The starting design is a 66-residue minibinder that lays two helices and its loops against a bacterial DinB-like domain-containing protein.

Target sequence: MKKLVERLNAAFNLTEDLVNGLSVQELELTLGDLPSNTIGEQIWCIVGARESYLQAVIHNEWIGFSCSLKDLTSHSSVMDSLKSSSKACIDQIDSTDLNDTQIDYLFTLLEHEIQHHGQLIRYIYGNKLHFPKSWNERYTV

Starting binder sequence: SYEKRLKVVEEFQEILRSKVDEFKSNGGLDIDDPEDRRIILTLLEEAVKEFEKELKENFGYKSIFN

The binder's first helix runs from the target's Phe107, past Ile114, to Tyr139, while its second returns along Tyr125, Arg122 and Gln115. All structures and binding outcomes here come from computational prediction, not measurement. Each candidate is built on the baseline, the best design so far. Swapped residues are always the binder's, and the partners they touch are the target's.

The first candidate combines E3G, at a position without a steady partner, with F51G, where the ring rests on Glu111 and Gln115. In this variant, the binder's predicted hold on the target is far weaker. No reliable pose emerges. Glycine removes the ring's packing and may also loosen both helices.

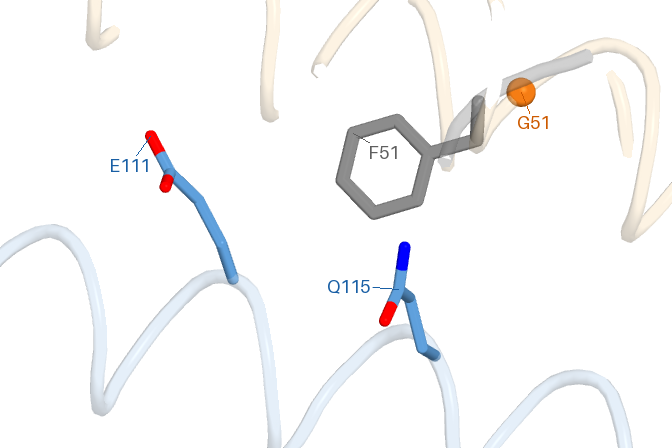
F51G beside target Glu111 and Gln115, with the old side chain gray, the new one orange and target residues blue. Each close-up shows one of several predicted models, with close polar atoms joined by dashes; some don't hold up in repeat predictions, and the text doesn't count them.

Next come E3Y, L44Q and E45F. Glu3 is free, Leu44 lies against Ile121 and Arg122, and Glu45 forms a salt bridge with Arg122. With these swaps, the binder is predicted to bind much less avidly, and its placement becomes uncertain. A polar group at 44 or a bulky ring at 45 may fit poorly beside Arg122.

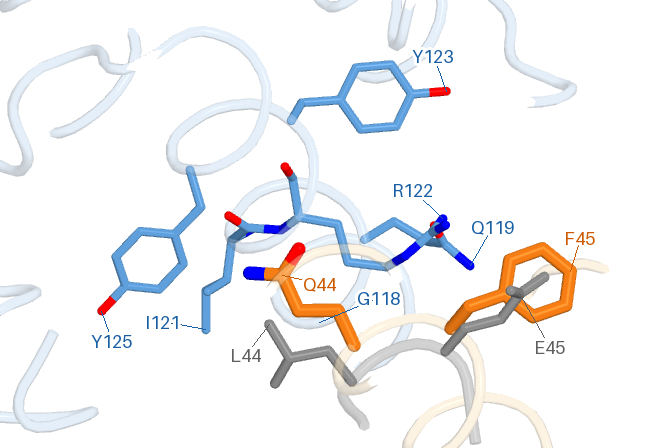
E45F and L44Q, laid onto the baseline's pose, near target Ile121, Arg122 and Tyr125.

E45Q neutralizes that same salt bridge, while L55N replaces a leucine resting on Glu111. If the binder undergoes both, its complex is expected to form far less readily. Gln45 hydrogen-bonds to Gln119 and Arg122, but Asn55 only grazes Glu111. Lost nonpolar packing at 55 is one plausible cause.

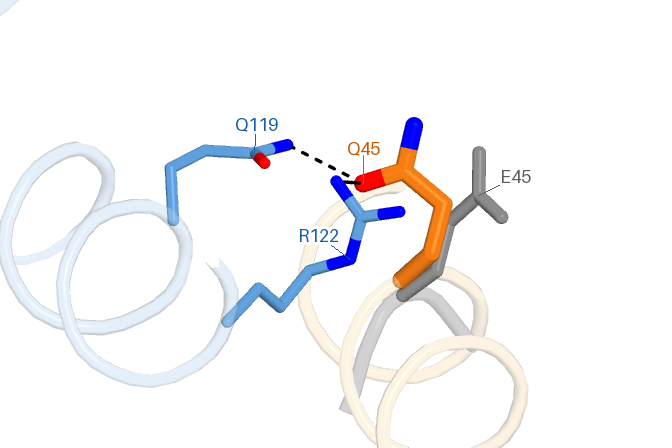
E45Q with target Gln119 and Arg122.

F51Y adds a hydroxyl to the ring on Glu111 and Gln115, and I64P alters a loop residue touching Tyr53 and Trp62. The pair is likely an improvement in predicted binding, and becomes the baseline. Tyr51 keeps its packing and hydrogen-bonds to the backbone of Glu111, while Pro64 additionally reaches the target's Phe65 and His112. Either the polar anchor or a stiffer loop could be responsible.

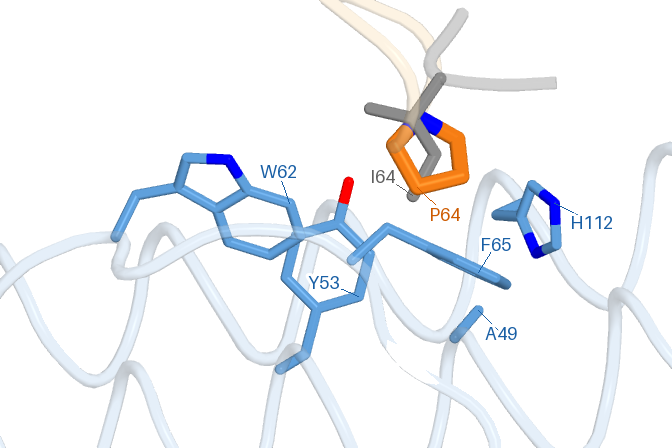
I64P among target Tyr53, Trp62, Phe65 and His112.

R17K changes an arginine that lies on Tyr139 and bonds to the backbone of Glu137 and Arg138; E45G removes the side chain paired with Arg122. Given these swaps, the model would expect essentially unaltered binding, so the baseline stays. Lys17 settles on Tyr139 and Thr140, and Gly45 hardly meets Arg122. That salt bridge appears dispensable, which points toward L55N in the earlier loss.

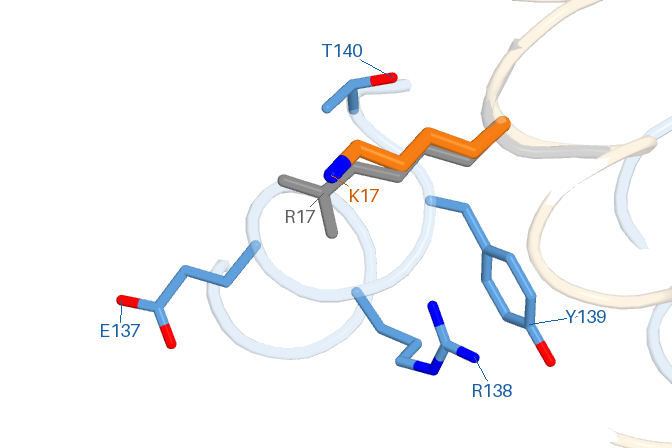
R17K beside target residues Glu137 to Thr140.

V20N, K24N and F65S follow. Val20 touches Tyr125 and Val141, Lys24 bonds to the backbone of Thr140 and Val141, and the binder's Phe65 contacts the target's Trp44, Cys45 and Phe65. In this variant the computed hold is stronger, and all three swaps carry forward. Asn20 hydrogen-bonds to Tyr125 and the Val141 backbone, while Asn24 and Ser65 contribute little contact. The binder's Arg17 also reaches the Thr140 backbone. An amide seems suited to the target's tail, though its share of the gain is not isolated.

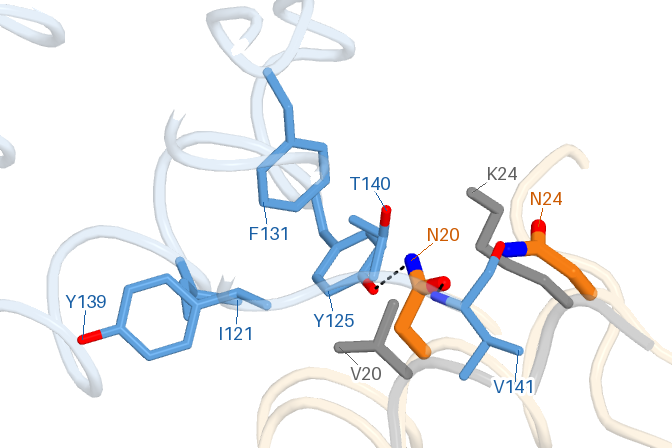
V20N and K24N near target Tyr125, Thr140 and Val141.

V9I enlarges a valine on Leu110 and Ile114, and E45G again removes the partner of Arg122. With both, the binder may well bind about as before in the prediction, and neither is kept. Ile9 adds contact with Glu111, but the binder's Tyr51 stops packing there, perhaps an even trade. Gly45, scarcely in contact, is again tolerated.

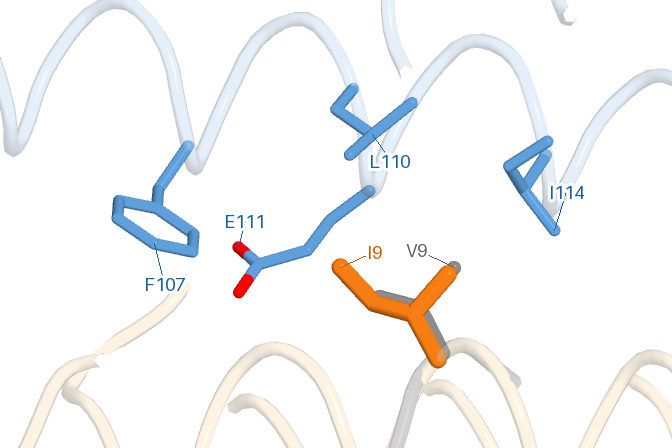
V9I against target Leu110, Glu111 and Ile114.

Another candidate joins R5K, R17T and N20V. Arg5 forms salt bridges with Asp104 and Glu111, bonds to Thr108 and leans on Phe107; Arg17 grips Glu137 through Val141; Asn20 links Tyr125 to Val141. If the binder undergoes these swaps, its modelled complex forms far less readily, with no dependable pose. Earlier baselines held with valine at 20, so suspicion falls more on losing the long, hydrogen-bonding arginines.

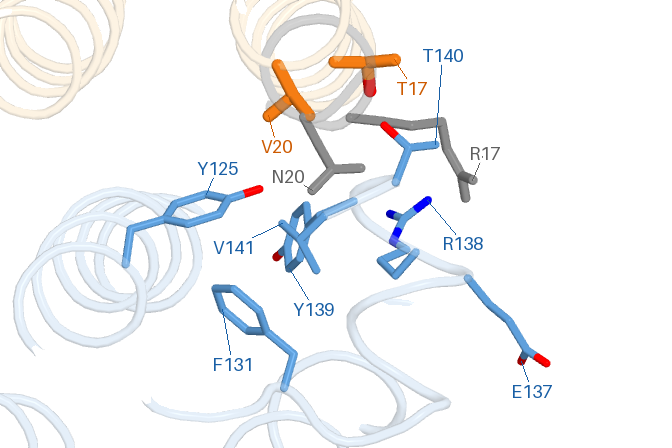
R17T and N20V near target Tyr125 and Glu137 to Val141.

L41V shortens a leucine touching Leu34, Arg122 and Gly126, and L44H replaces one lying on Arg122 and Tyr125. The combination is likely a wash for predicted binding and is not adopted. Val41 retains only Arg122, whereas His44 spans Ile121, Arg122 and Tyr125. The flat ring may compensate for the smaller valine, and position 44 evidently admits some polarity.

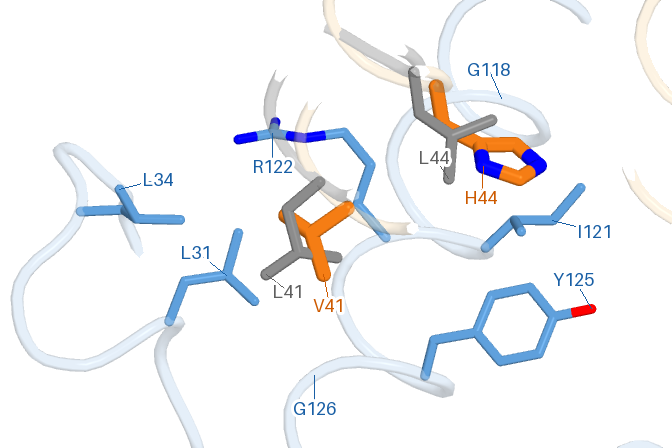
L41V and L44H near target Leu34, Ile121, Arg122 and Tyr125.

D21E, I31V and S63D alter an aspartate on Val141, an isoleucine on Tyr125 and a serine with no regular partner. Given these, the model would expect much the same binding, leaving the baseline in place. Glu21 shifts to Thr140, Val31 still meets Tyr125, and Asp63 brushes His112. These modest changes at the rim probably disturb little.

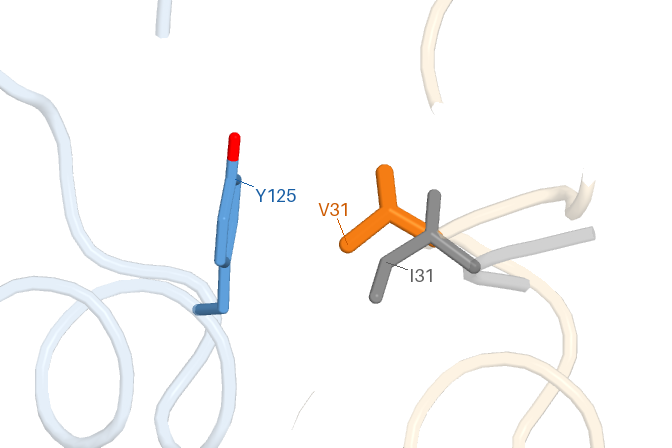
I31V beside target Tyr125.

F23M, L41D and Y61T replace, respectively, a ring on Tyr125, the leucine among Leu34, Arg122 and Gly126, and a ring over Thr108, Glu111 and His112. In this variant the predicted hold is much weaker, and no convincing pose is found. Unlike valine, aspartate brings charge into a partly nonpolar site, although losing the aromatic rings could matter as much.

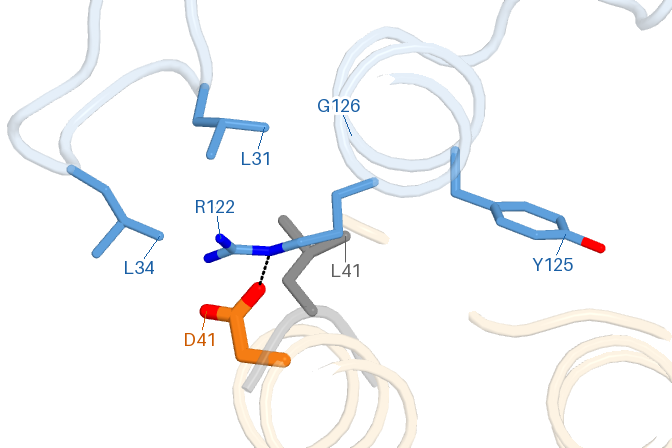
L41D near target Leu31, Leu34, Arg122 and Gly126.

F12N, R38Q and L55A are tried together. Phe12 covers Ile114 and Gly118, Arg38 has no lasting contact, and Leu55 rests on Glu111. With these swaps, the binder is expected to bind far less avidly, and cannot be placed reliably. Shrinking Phe12 and Leu55 probably strips nonpolar surface from the interface and the binder's own core.

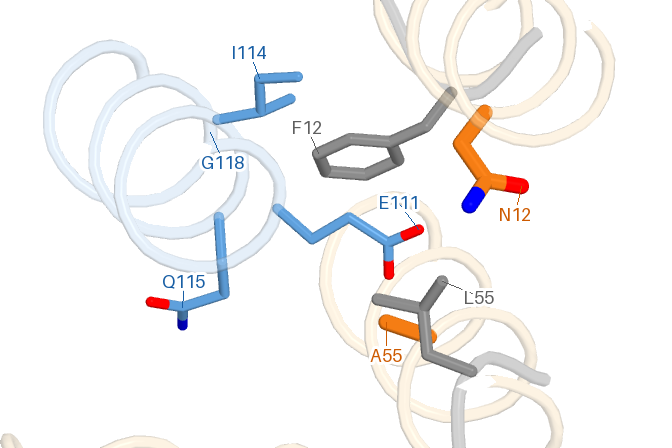
F12N and L55A near target Glu111, Ile114 and Gly118.

L6W, R17H and N20F each introduce a ring. Leu6 sits among Lys3, Leu4, Arg7 and Phe107, while Arg17 and Asn20 bond to the target's tail. If the binder undergoes all three, its complex is predicted to form less readily. Trp6 reaches Leu110, but the binder's Val9 loses Leu110 and Ile114. His17 keeps only Thr140, and Phe20 packs without hydrogen bonds. Added bulk seems a poor substitute for those polar links.

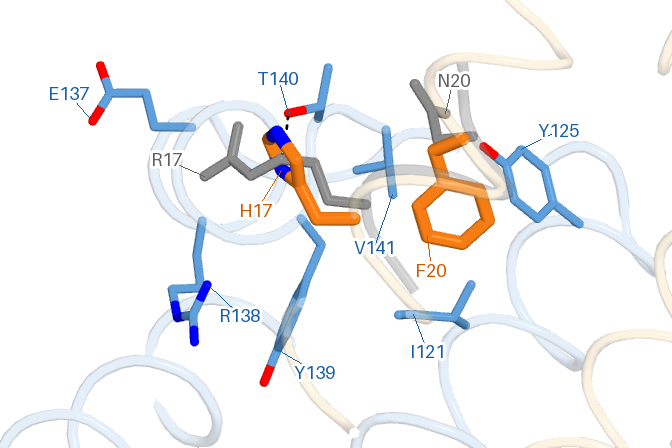
R17H and N20F near target Tyr125 and Glu137 to Val141.

In E14N, L16Y and R38L, the outgoing residues are a glutamate paired with Arg138, a leucine on Gly118, Ile121 and Tyr139, and an unengaged arginine. Together they are likely a large setback for predicted binding. Asn14 keeps a hydrogen bond to Arg138, Tyr16 retains the leucine's partners, and Leu38 skims Leu34. The binder's Phe12 leaves Ile114 and Gly118, suggesting that tyrosine crowds this patch; the lost charge pair may also count.

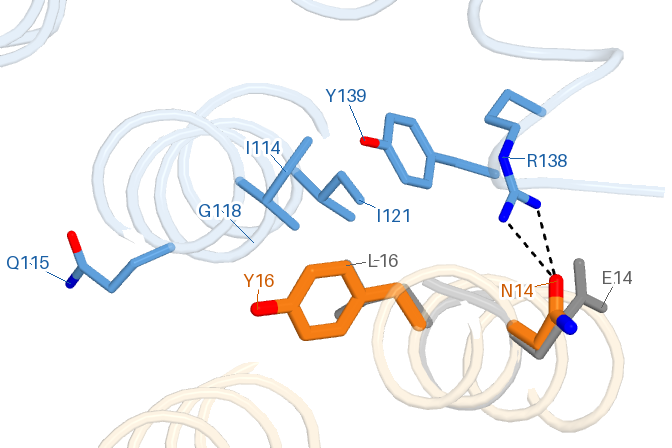
L16Y and E14N near target Gly118, Ile121, Arg138 and Tyr139.

E45N changes the partner of Arg122, and V48A trims a valine seated on Gln115, Gly118 and Gln119. Given both, the model would expect greatly diminished binding. Asn45 hydrogen-bonds to Gln119 and Arg122, while Ala48 keeps only a faint contact with Gln119. Since even glycine is tolerated at 45, a gap left at 48 is the likelier cause.

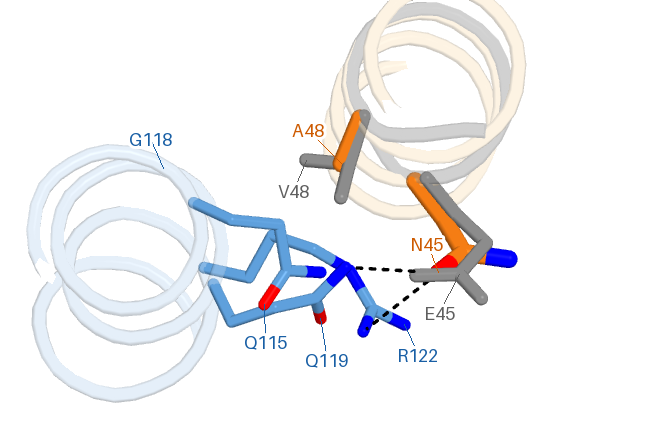
E45N and V48A near target Gln115, Gly118, Gln119 and Arg122.

E14L, R17K and F23Y alter the salt bridge to Arg138, the arginine along the target's tail and the ring on Tyr125. In this variant, the binder's computed hold is weaker. Leu14 and Tyr23 find no steady partners, and Lys17 keeps a backbone bond only to Glu137, while packing on Tyr139 and Thr140. Lysine was tolerated on an earlier baseline, so the losses at 14 and 23 may matter more.

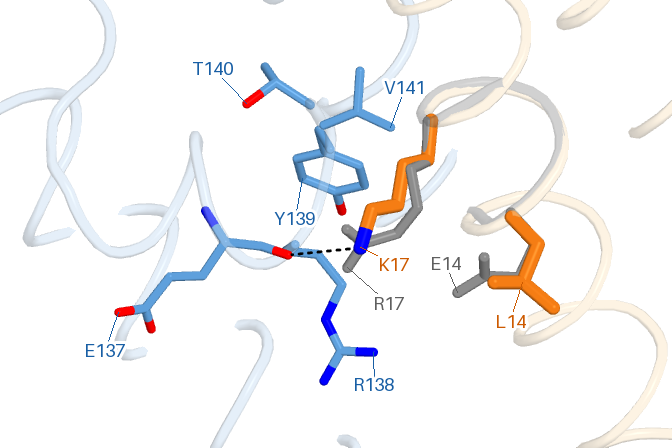
R17K and E14L beside target Glu137 to Val141.

The best design overall carries V20N, K24N, F51Y, I64P and F65S. It is predicted to bind far better than the starting design, with a confidently modelled interface.

Final binder sequence: SYEKRLKVVEEFQEILRSKNDEFNSNGGLDIDDPEDRRIILTLLEEAVKEYEKELKENFGYKSPSN

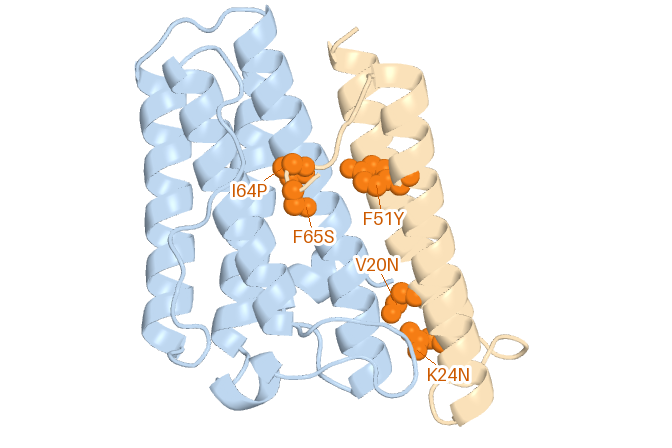
The final complex, with the target pale blue, the binder pale orange and side chains that differ from the start as orange spheres.

Although swaps were only tested in groups, the predictions favor close nonpolar packing along the target helix from Phe107 to Tyr125. The binder's Leu6, Val9, Phe12, Leu16, Val48 and Leu55 supply it, together with Tyr51, whose ring also offers a hydrogen bond. Proline at binder position 64 appears to suit the target's aromatic patch around Tyr53 and Trp62.

At the target's tail, the predictions favor hydrogen-bond donors, arginine at binder position 17 and asparagine at 20, with Glu14 facing the target's Arg138. At the opposite end, they support keeping the binder's Arg5 against the target's Asp104 and Glu111. Binder positions 21, 31, 45 and 63 allow some latitude, as does 41 with valine alongside His44. The changes to avoid are those that accompany predicted losses: shrinking binder residues 12, 48, 51 or 55, enlarging 16, placing charge at 41, and trading the polar links to the target's tail for bulk.